Substitutions in a minibinder against the rice AKT2 KHA domain

The target was the KHA domain of the potassium channel AKT2 from Oryza sativa subsp. japonica: RVSIYRGHPFVRNRSSEAGKLINLPGTMEEFRIIIEEKLKVDARKTLIMNDEGAEIDSIDVIRDNDKLFIVTEEHMTAVASMDSVSGS

The starting binder had 66 residues: SEEEEVERVLKEAENFENISSVRALLHAMNKLANLLHRSRDPGIRRRAREAINRLLAIYRERLEQQ

Structure prediction before any mutation:
Amino acid sequence: RVSIYRGHPFVRNRSSEAGKLINLPGTMEEFRIIIEEKLKVDARKTLIMNDEGAEIDSIDVIRDNDKLFIVTEEHMTAVASMDSVSGS
Amino acid sequence: SEEEEVERVLKEAENFENISSVRALLHAMNKLANLLHRSRDPGIRRRAREAINRLLAIYRERLEQQ
């Protein structure tokens, strides 16, 4: 099982902590369908990446209990506007 | 160098006639996001941030033309 999240892993996000647990399907095509259903996004307009910002394009590299981040154009806006001084 | 990487990504994005995929623009933005996240040079961070914003503008323009 894996957790999927809306948002870029580099952005501190108040609501991204509420990820969704899913059973990992056998193909990326099935995974994109699950992403669309669970996160209400157009999977063709997303990147899938790990918590280090590395893009994932194969189901075979995903391991049990991985955190996967589903990133859209809107999340790139958040990355570009992020100010690092706001952290404690 | 990190400065050369920012310029390279921007030049590739400006020549996106060969790249019609929205995902390709997101990928270019993510290369800059990784640079922004890892660089300790304020000048490079600013340039990367500005580059992401320029790519976002291209992305949005192309969506409006579709």

Binder helix 2 lay across a site containing nonpolar target residues F10, L47 and M49, charged K45 and E55, and exposed loop backbone. Binder helix 3 met the target's helical stretch from E73 to A80. All structures and outcomes here came from computation, and none was measured. Each design was built on, and compared with, the best so far, called the incumbent.

The first design carried R23Q/H27R/E50A/L63E. Binder R23 had hydrogen-bonded to the backbone of target A43, R44 and T46, close to target R32. H27 had hydrogen-bonded to target E55, L63 had grazed target K45, and E50 had lacked a steady partner. Computed binding went up, making this the incumbent. Q23 kept the bond to target T46, while R27 and E63 formed salt bridges with target E55 and K45, respectively. Better charge matching probably helped, though no substitution was tested alone.

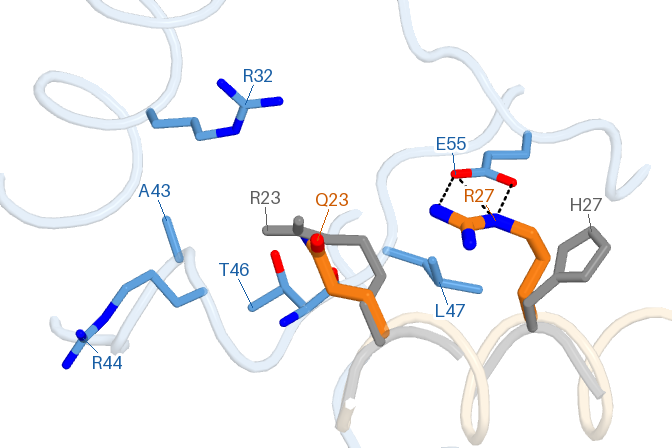
R23Q/H27R is shown with target R32, A43, R44, T46, L47 and E55, with old side chains gray, new ones orange and target residues blue. Throughout, dashed lines are the polar contacts of just the one model drawn; the text follows the consensus of the predictions, so the two can differ.

Next came E14A/M29Q. Binder M29 had rested against target M76, and E14 had made no lasting contact. Predicted affinity was lower. Q29 still reached target M76 and hydrogen-bonded to target E73, but binder L26 shifted off target L47. The new bond may not have repaid the disturbed packing.

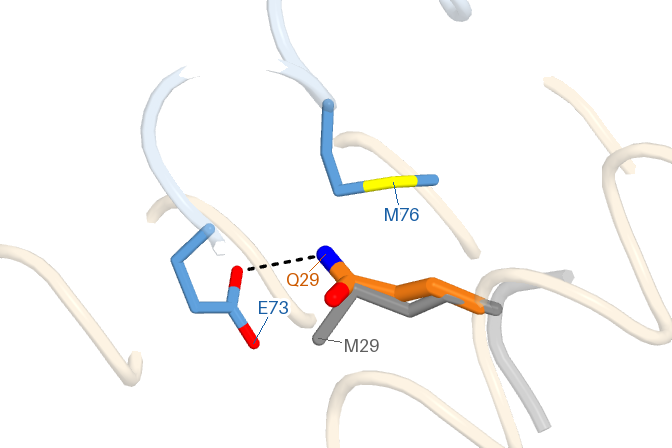
M29Q appears beside target E73 and M76.

In R27K/A33Q/N34M/R49W, binder R27 had paired with target E55, and A33 had brushed target H8, F10 and V79. N34 had touched target F10 and bonded to the target G53 backbone, while R49 had bonded to that of target A80. The predicted loss was large. K27 preserved the salt bridge and Q33 bonded to the target M76 backbone, but M34 and W49 offered only packing, and binder N30 also released target G53. Lost backbone hydrogen bonds were a plausible cause.

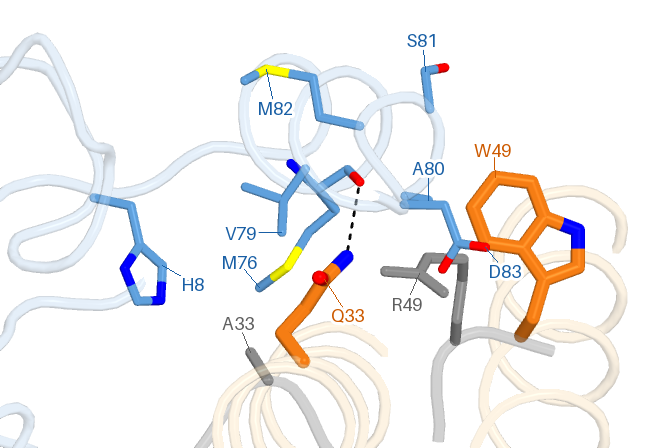
R49W and A33Q are drawn with target H8, M76 and V79 through D83.

R45W/R49W put tryptophans on binder helix 3, where R45 had had no regular partner and R49 had held target A80. The modelled interaction became much weaker, and the binder could not be placed reliably. Both designs containing W49 fared badly, hinting that its bulk was unsuitable.

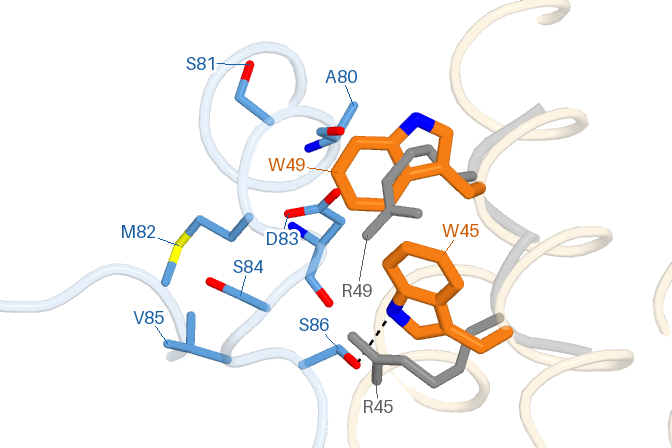
R49W and R45W are shown with target A80 through S86.

M29Y/R45F replaced the binder methionine against target M76 and the same unengaged arginine. Computed binding fell sharply, leaving no trustworthy arrangement to interpret. A rigid ring at position 29 may have fitted less well than flexible methionine.

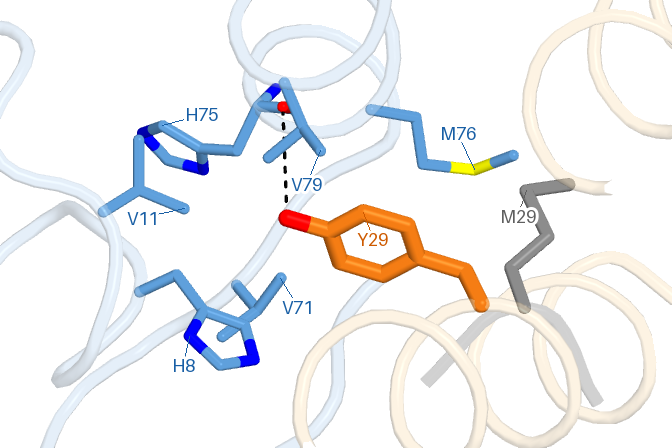
M29Y is drawn with target H8, V11, V71, H75, M76 and V79.

R45I/L56D changed that arginine again, along with a binder leucine lying against target E73, M76 and T77. The pair was predicted to strengthen binding and was carried forward. I45 only grazed target V85, and D56 touched target T77 and the like-charged E73, so their own contacts did not explain the gain. The helices may have settled better, since binder Q23, L26 and R27 gained contacts with target R44, K45 and L47, respectively.

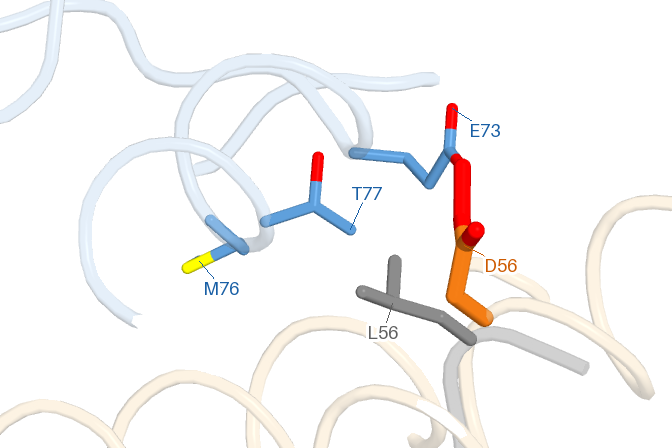
L56D appears with target E73, M76 and T77.

In Q23W/H37I, binder Q23 had bonded to the backbone of target R44 and T46, and H37 had leaned on target F10. Predicted affinity was far lower, and the binder's placement was uncertain. Tryptophan may have been too large beside the target loop, although H37I could also have been responsible.

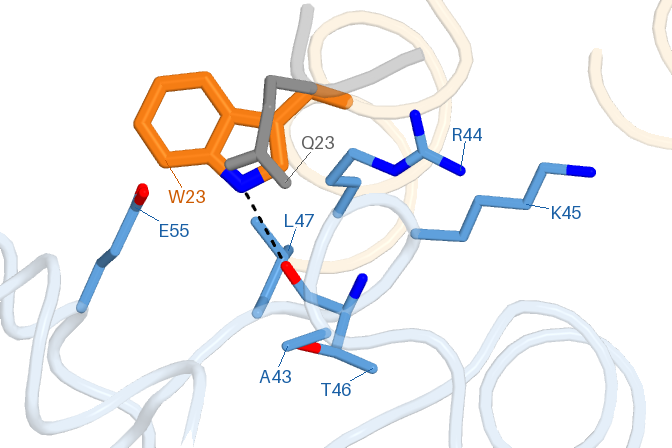
Q23W is shown with target A43 through L47 and E55.

I52L/N53E altered neighbors on binder helix 3. I52 had sat against target T77 and A80, and N53 had skimmed the latter. A predicted loss followed. L52 retained only target T77, E53 found no stable partner, and binder N34 lost its bond to target G53. A small shift across the interface seemed a likely contributor.

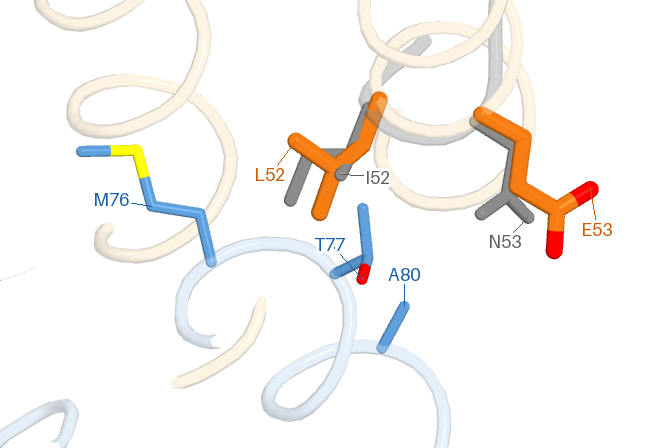
I52L/N53E is drawn beside target M76, T77 and A80.

H37I/Y59I exchanged binder rings that had contacted target F10 and E73, respectively. Computed binding dropped steeply. The isoleucines kept those partners, and I37 added target V79, but binder N30 and N34 both lost their bonds to the target G53 backbone. The rings may have helped position helix 2 for those bonds.

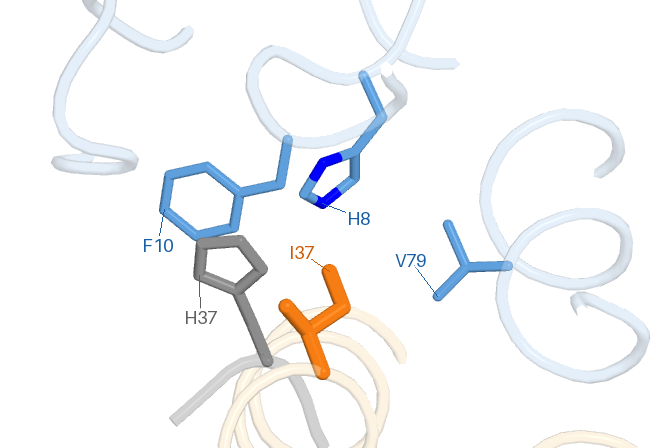
H37I appears with target H8, F10 and V79.

In Q23L/A24G/N30R/I44L, binder Q23 had held the target loop backbone, and N30 had bonded to target H8 and G53 while touching target M49 and M76. Binder A24 and I44 had lacked steady contacts. Predicted affinity was essentially unchanged, so the incumbent stayed. L23 lay against target L47. R30 lost target H8 but kept the G53 bond and reached target L47 and E55. New packing perhaps offset the missing hydrogen bonds.

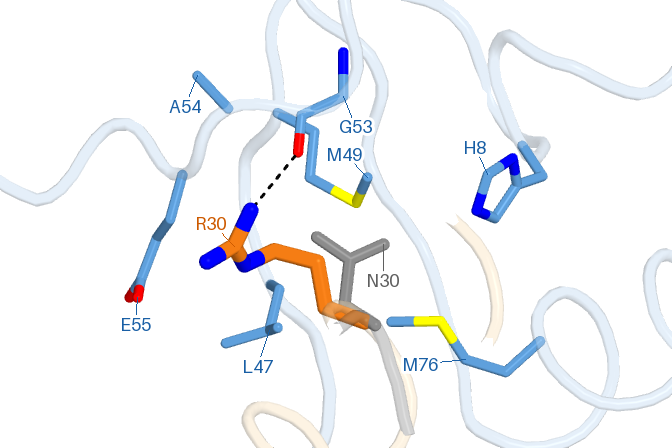
N30R is shown with target H8, L47, M49, G53, A54, E55 and M76.

V22D/L26N/N30Q/R38W ran along binder helix 2. V22 had touched target K45, and L26 had nestled among target K45, T46, L47 and E73. N30 had bonded to target H8 and G53, and R38 to the target E52 backbone. The set was predicted to weaken binding greatly, and no dependable pose emerged. Making the well-packed L26 polar was a reasonable suspect, though it was not isolated.

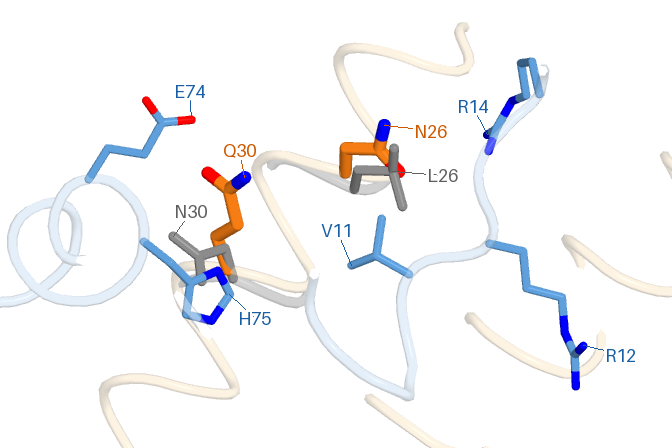
L26N/N30Q is drawn with target V11, R12, R14, E74 and H75, with the old binder laid onto the new pose.

R38H/R46T removed the binder arginine bonded to target E52 and another with no consistent contact. There was a slight predicted gain, and this became the incumbent. H38 only brushed target F10, and binder T46 remained unengaged, so the contacts offered no clear explanation.

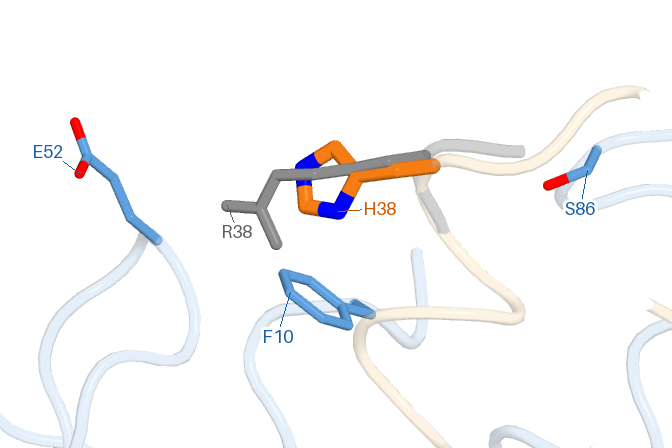
R38H appears with target F10, E52 and S86.

In N34H/Y59F, binder N34 had engaged target F10 and G53, and Y59 had rested on target E73. The modelled interaction got weaker. Yet H34 kept both partners, including the backbone bond, and F59 touched target K45 as well as E73. No lost contact accounted for the result.

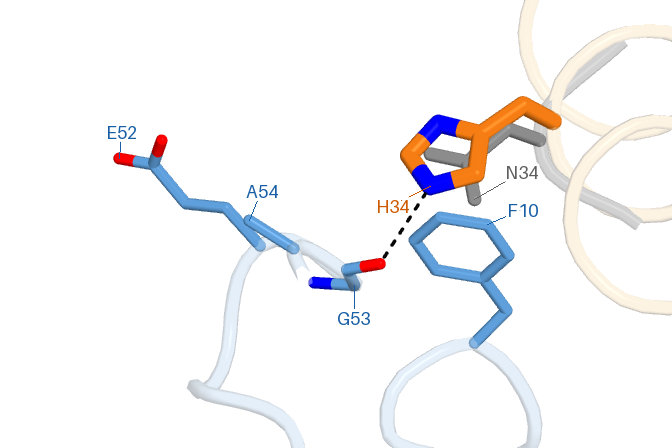
N34H is shown beside target F10, E52, G53 and A54.

V22N/N34H/H38R/I52L revisited several binder positions. V22 had touched target K45, N34 target F10 and G53, H38 target F10 lightly, and I52 target T77 and A80. Computed binding stayed about level, and the incumbent remained. N22 and R38 had no steady contacts, H34 kept the backbone bond, and L52 this time held both partners. N34H and I52L thus seemed tolerable here, suggesting that their earlier losses depended on context or on the accompanying Y59F and N53E.

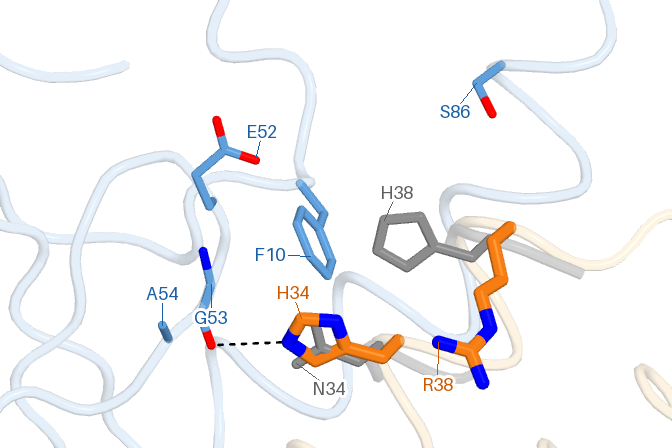
N34H/H38R is drawn with target F10, E52, G53, A54 and S86.

The best design overall carried R23Q/H27R/R38H/R45I/R46T/E50A/L56D/L63E, with a confidently modelled interface and far higher predicted affinity than the start. Its sequence was: SEEEEVERVLKEAENFENISSVQALLRAMNKLANLLHHSRDPGIITRARAAINRLDAIYREREEQQ

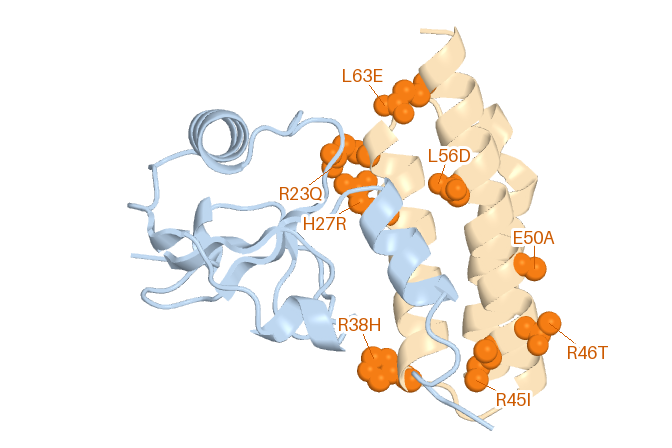
The final complex is shown with the target pale blue, the binder pale orange and side chains that differ from the start as orange spheres.

For this target, the predictions favored a positive side chain at binder position 27 facing target E55, a negative one at 63 facing target K45, and an uncharged, moderately sized one at 23. They favored nonpolar packing from L26 on target L47, M29 on target M76, and isoleucine or possibly leucine at 52 on target T77 and A80, although aspartate was accepted at 56. Binder positions 30 and 34 did best with side chains that hydrogen-bonded to the target G53 backbone, alongside H37 on target F10 and Y59 on target E73. Judged only in combinations, the choices to avoid were tryptophan at 23 or 49, a polar residue at 26, glutamine or tyrosine at 29, and isoleucine in place of the rings at 37 and 59.